The target was a PepSY domain-containing protein from Micrococcaceae.

Target sequence: MVSALVGDASGRKNEEIQMLGKKSRWYAPLAATGVLLLAASPAVADPDFTIPAKDSCGTFDLGLTARGGTIREIKFDNGNLYKVGTGVILTWSNEGLEGQGSNGKTYTVNTSGSVSRYVKNPGGKSYTLTLTGHNGLILFGTDAGGPGAFVYTGRVVLTVDNPTDNNISKIISTAGKAVNVCELLK

Starting nanobody (VHH), numbered sequentially along the chain: EVQLVESGGGLVQPGGSLTLSCAASGFNLGINAMAWYRQAPGKKRELVAGIKSSGSTDYMDSVKGRFTISRDNAKNSVYLQMNSLRAEDTAVYYCATNQLKGFLGGPYDEDNLFWGQGTLVTVSS

All structures and outcomes below were predicted rather than measured, and real binding may differ.

## Variant 1: G102I

G102I, in binder CDR3, was strongly disfavored by the calculation. The glycine had only grazed target A4, T164 and N166. The variant could not be placed reliably, so its contacts offered no explanation, and the starting design remained the incumbent.

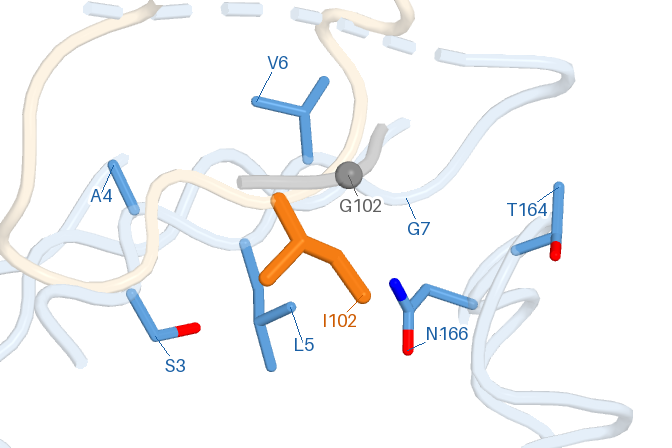
G102I overlaid on the earlier pose, with the old residue in gray, the new in orange, and target residues including A4, T164 and N166 in blue. In every panel, a dashed line is a polar contact in that particular model; the discussion ignores those that don't recur across predictions.

## Variant 2: I31Y

I31Y, in CDR1, was strongly favored and became the incumbent. Isoleucine had rested against target P52 and F140. Tyrosine kept both contacts, added packing against target I51 and D55, and hydrogen-bonded to D55 and, through its backbone, to T50. A ring tipped with a hydroxyl probably suited this hydrophobic patch with an acidic edge. The pose also shifted: binder S53 gained backbone bonding with target D48, while binder K52 lost contacts with target D46.

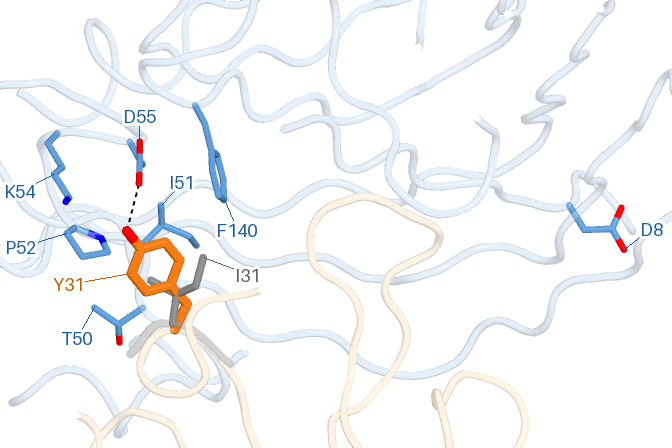
I31Y with target T50, I51, P52, D55 and F140.

## Variant 3: K101L and L104G

The CDR3 pair K101L and L104G made binding much less likely, by the model, and left no dependable pose. The lysine had formed a salt bridge with target D143 and hydrogen bonds with N166 and N167, and the leucine had packed against target F49. Losing either the charge or the hydrophobic bulk could have been responsible.

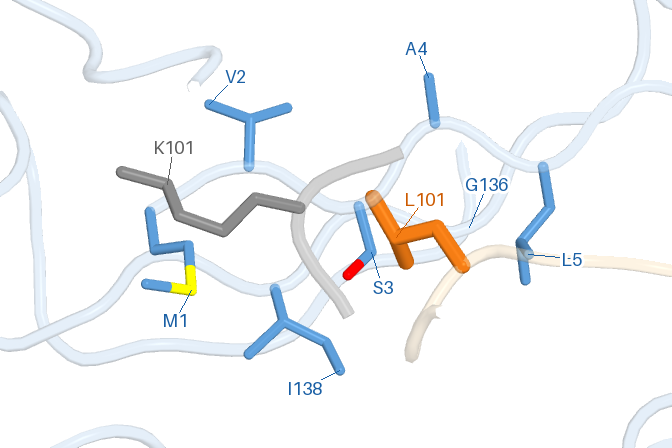
K101L overlaid on the earlier pose, near target M1, G136 and I138.

## Variant 4: S53R and P107S

S53R in CDR2, combined with P107S in CDR3, was heavily disfavored. Binder S53 had hydrogen-bonded to the target strand at D48 and T50, and binder P107 had lain against target D48 and F49. No convincing complex emerged. Arginine may have crowded the strand, or serine may have loosened CDR3, but the two were not separated.

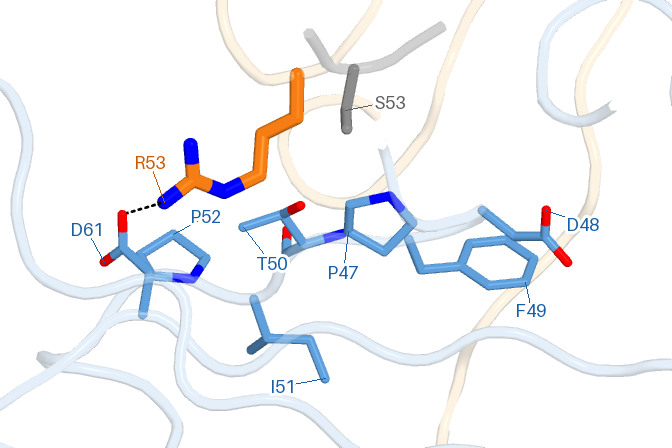
S53R beside target D48, F49 and T50.

## Variant 5: G102I

G102I, now on the Y31 background, left predicted binding about unchanged and was not retained. The glycine's backbone bonds to target V2 and A4 gave way to isoleucine packing against target L131. In the shifted pose, binder A33 gained a backbone bond to target D48 and binder K101 lost one to target N166, so gains and losses may have cancelled.

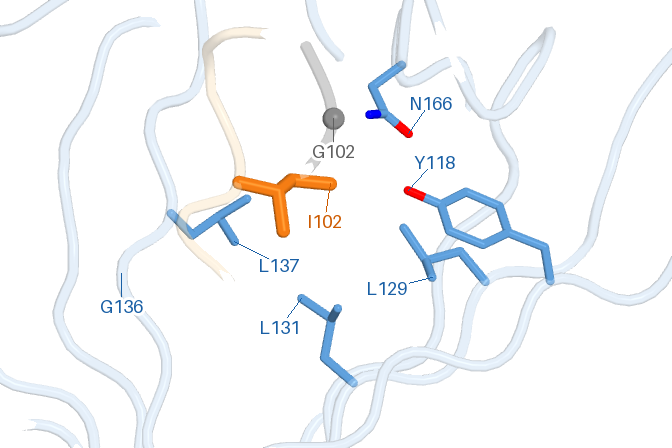
G102I near target L129, L131 and L137, with the old binder overlaid on the new pose.

## Variant 6: F103V and N112I

The calculation strongly disfavored F103V with N112I, both in CDR3, and gave no trustworthy placement. The phenylalanine had covered target G69, T70, I71 and V88, whereas the asparagine had only brushed G69 to I71. The smaller valine may have given up packing without replacing it, although neither mutation was tested alone.

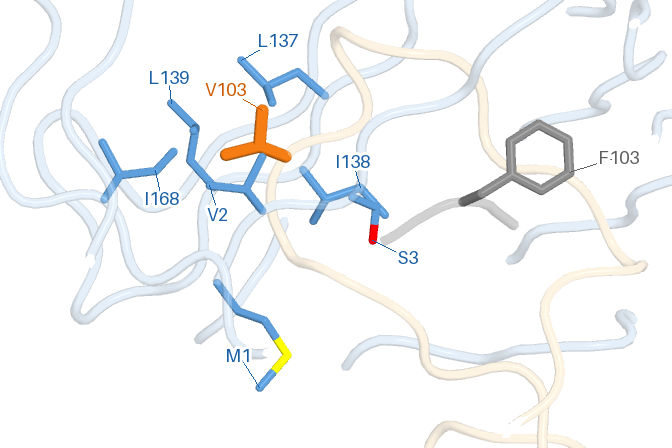
F103V overlaid on the earlier pose, near target L137, I138 and I168.

## Variant 7: N98F

With N98F in CDR3, the model found binding far less likely. Asparagine had packed against target F49, and the variant had no reliable pose. Although two phenylalanines can pack well together, there may have been too little room for a second ring.

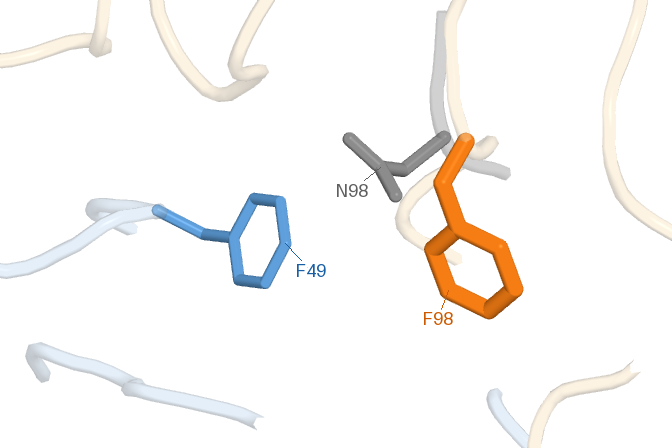
N98F overlaid on the earlier pose, beside target F49.

## Variant 8: K52G

K52G, in CDR2, was strongly disfavored. Lysine had packed against target D48 and formed a salt bridge with it, despite the like charge of nearby target R67. With glycine, the binder's position became uncertain, suggesting that the contact with the acid outweighed any repulsion.

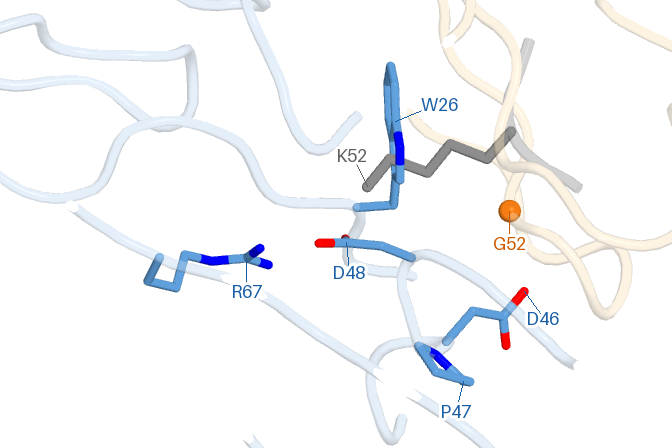
K52G with target D46, D48 and R67.

## Variant 9: A33T

A33T, in CDR1, was neither favored nor disfavored, and the incumbent stood. Alanine's packing against target F49 was replaced by hydrogen bonds to the backbone of target D48. Binder S53 lost its own bonds to that backbone, so the change appeared to redistribute contacts without a net gain.

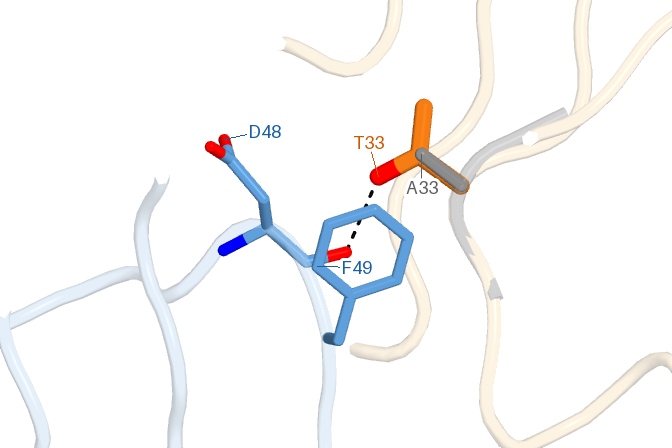
A33T beside target D48 and F49.

## Variant 10: L100P

L100P, in CDR3, was favored by the calculation and joined I31Y in the incumbent. Leucine had contacted target F49, whereas proline reached both F49 and I51. Its ring may have restrained the loop while preserving a nonpolar surface. As the pose adjusted, binder F27 met target T164, and binder K52 bonded to the backbone of target D46 and P47. Binder Y31 and S53 gave up backbone bonds to the target strand.

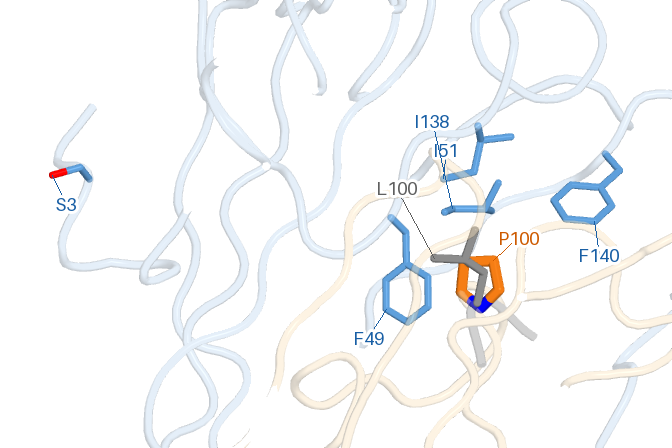
L100P with target F49, I51, I138 and F140.

## Variant 11: K101R and N112L

Together, the CDR3 mutations K101R and N112L made predicted binding much less likely. Arginine kept the salt bridge to target D143, but the bond from its own backbone to target N166 was lost. Leucine packed against target I71 as asparagine had. The binder moved, separating its F27 from target T164 and its L104 from target L64 and L90, so the cost may have lain partly away from the mutations.

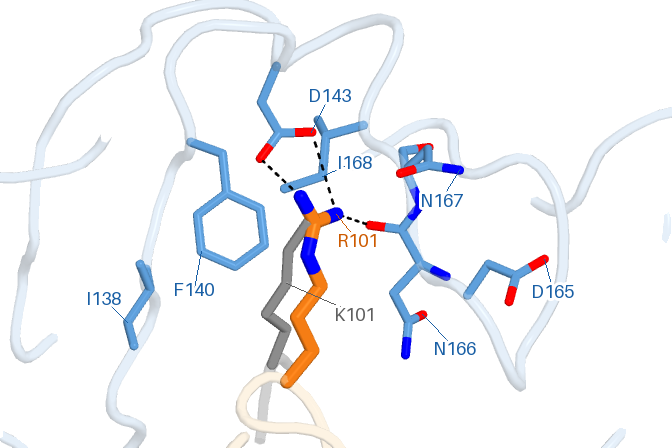
K101R with target F140, D143 and N166.

## Variant 12: D58S and K101R

D58S in CDR2, paired with K101R in CDR3, was heavily disfavored. Neither residue at binder position 58 made lasting contact with the target. The pose shifted, and arginine again retained target D143 while losing a bond to N166. This cast suspicion on the arginine without isolating it.

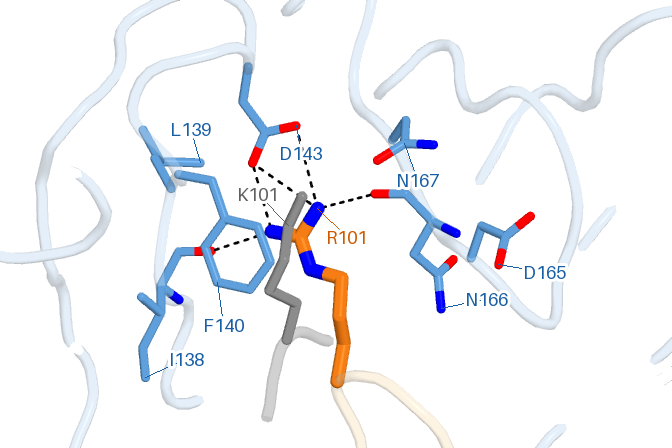
K101R among target I138, F140, D143 and N166.

## Variant 13: D109N

The model strongly disfavored D109N, in CDR3. Aspartate had only skimmed target I71, and asparagine made similarly faint contact with target G69 and I71 in a shifted pose. These contacts did not explain so large an effect.

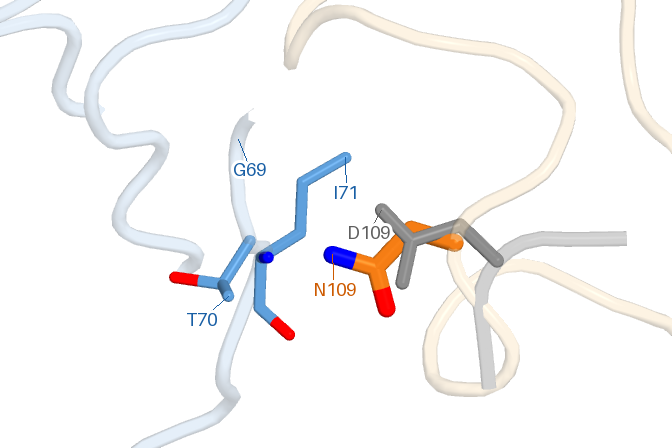
D109N near target G69, T70 and I71.

## Variant 14: T57V and F114W

T57V in CDR2 with F114W in CDR3 was far less likely to bind, by the model. Valine lost threonine's marginal contact with target S10, and tryptophan scarcely reached target T164, against which phenylalanine had packed. Binder F27 also left T164, and binder L104 left target L90. The larger ring may have displaced the binder, though a contribution from T57V could not be excluded.

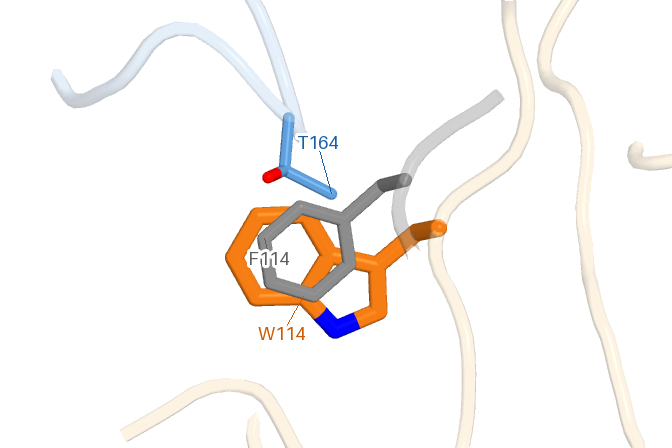
F114W beside target T164.

## Variant 15: K101R

K101R alone was strongly disfavored. Arginine held target F140 and D143 but exchanged its N166 contacts for others with target M1, V2, I138 and N167. In the altered pose, binder F103 replaced binder P100 against target F49 and I51. Positive charge was thus insufficient, and lysine's slimmer end group probably fitted the site better.

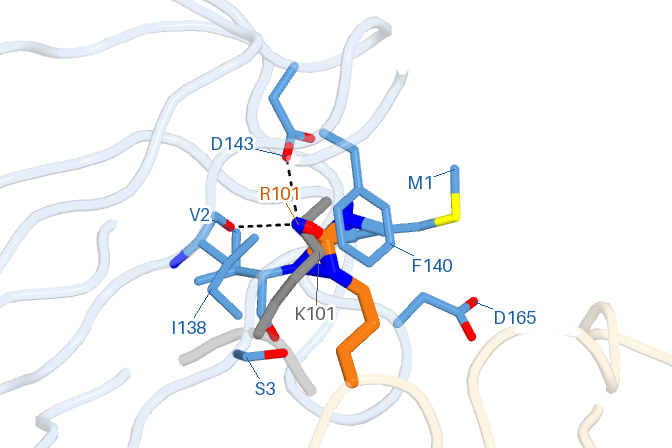
K101R with target M1, V2, I138, F140 and D143.

## Variant 16: G102I and F103D

The adjacent CDR3 mutations G102I and F103D were favored, and both entered the incumbent. Where glycine had hardly met target G136 and N166, isoleucine packed among target L129, L131, L137, N166 and I168. Phenylalanine had lain against target I71, K83, V84, G85 and S114; aspartate kept K83 and hydrogen-bonded to target S116 and Y118. Binder K101 also gained a backbone bond with target I138, and binder L104 reached target W92 and G136.

The pair plausibly matched one side chain to a hydrophobic cluster and the next to polar partners. Because G102I alone had been strongly disfavored or neutral on earlier backgrounds, any benefit from it may have depended on binder D103, P100 or both.

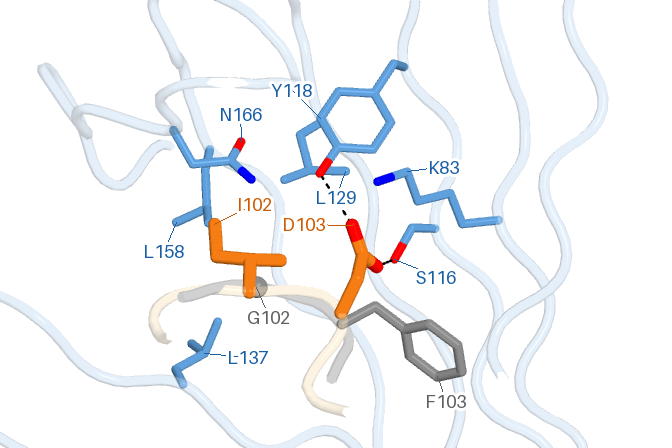
G102I and F103D with target K83, S116, Y118, L129 and L137.

## Final design

The best design carried I31Y, L100P, G102I and F103D. The calculation favored it strongly over the start and predicted its interface with confidence.

Final sequence: EVQLVESGGGLVQPGGSLTLSCAASGFNLGYNAMAWYRQAPGKKRELVAGIKSSGSTDYMDSVKGRFTISRDNAKNSVYLQMNSLRAEDTAVYYCATNQPKIDLGGPYDEDNLFWGQGTLVTVSS

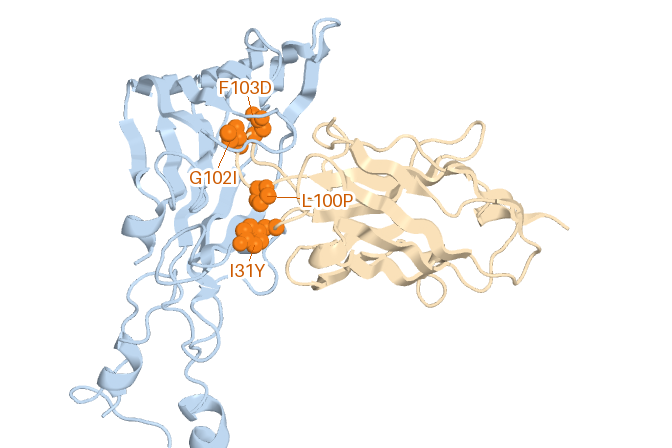
The whole final complex, with the target in pale blue, the binder in pale orange and the side chains changed from the start as orange spheres.

The predictions favored a binder that gripped the target's D46 to D55 segment with all three CDRs. This involved a ring able to hydrogen-bond at binder position 31, lysine at 52 against target D46 and D48, and compact binder residues (A33, N98, P100 and P107) around target F49. CDR3 extended the interface with lysine at 101 for target D143 and N166, and leucine at 104 for target L64, L90 and W92. Between them, the model preferred a branched hydrophobic residue at 102 together with a small acidic one at 103.

The predictions argued against removing binder K52, placing a bulky ring at 98, and making the seemingly conservative changes K101R and D109N. The mutations K101L, L104G, S53R, P107S, F103V, N112I and F114W also warranted caution, although each was disfavored only as part of a pair.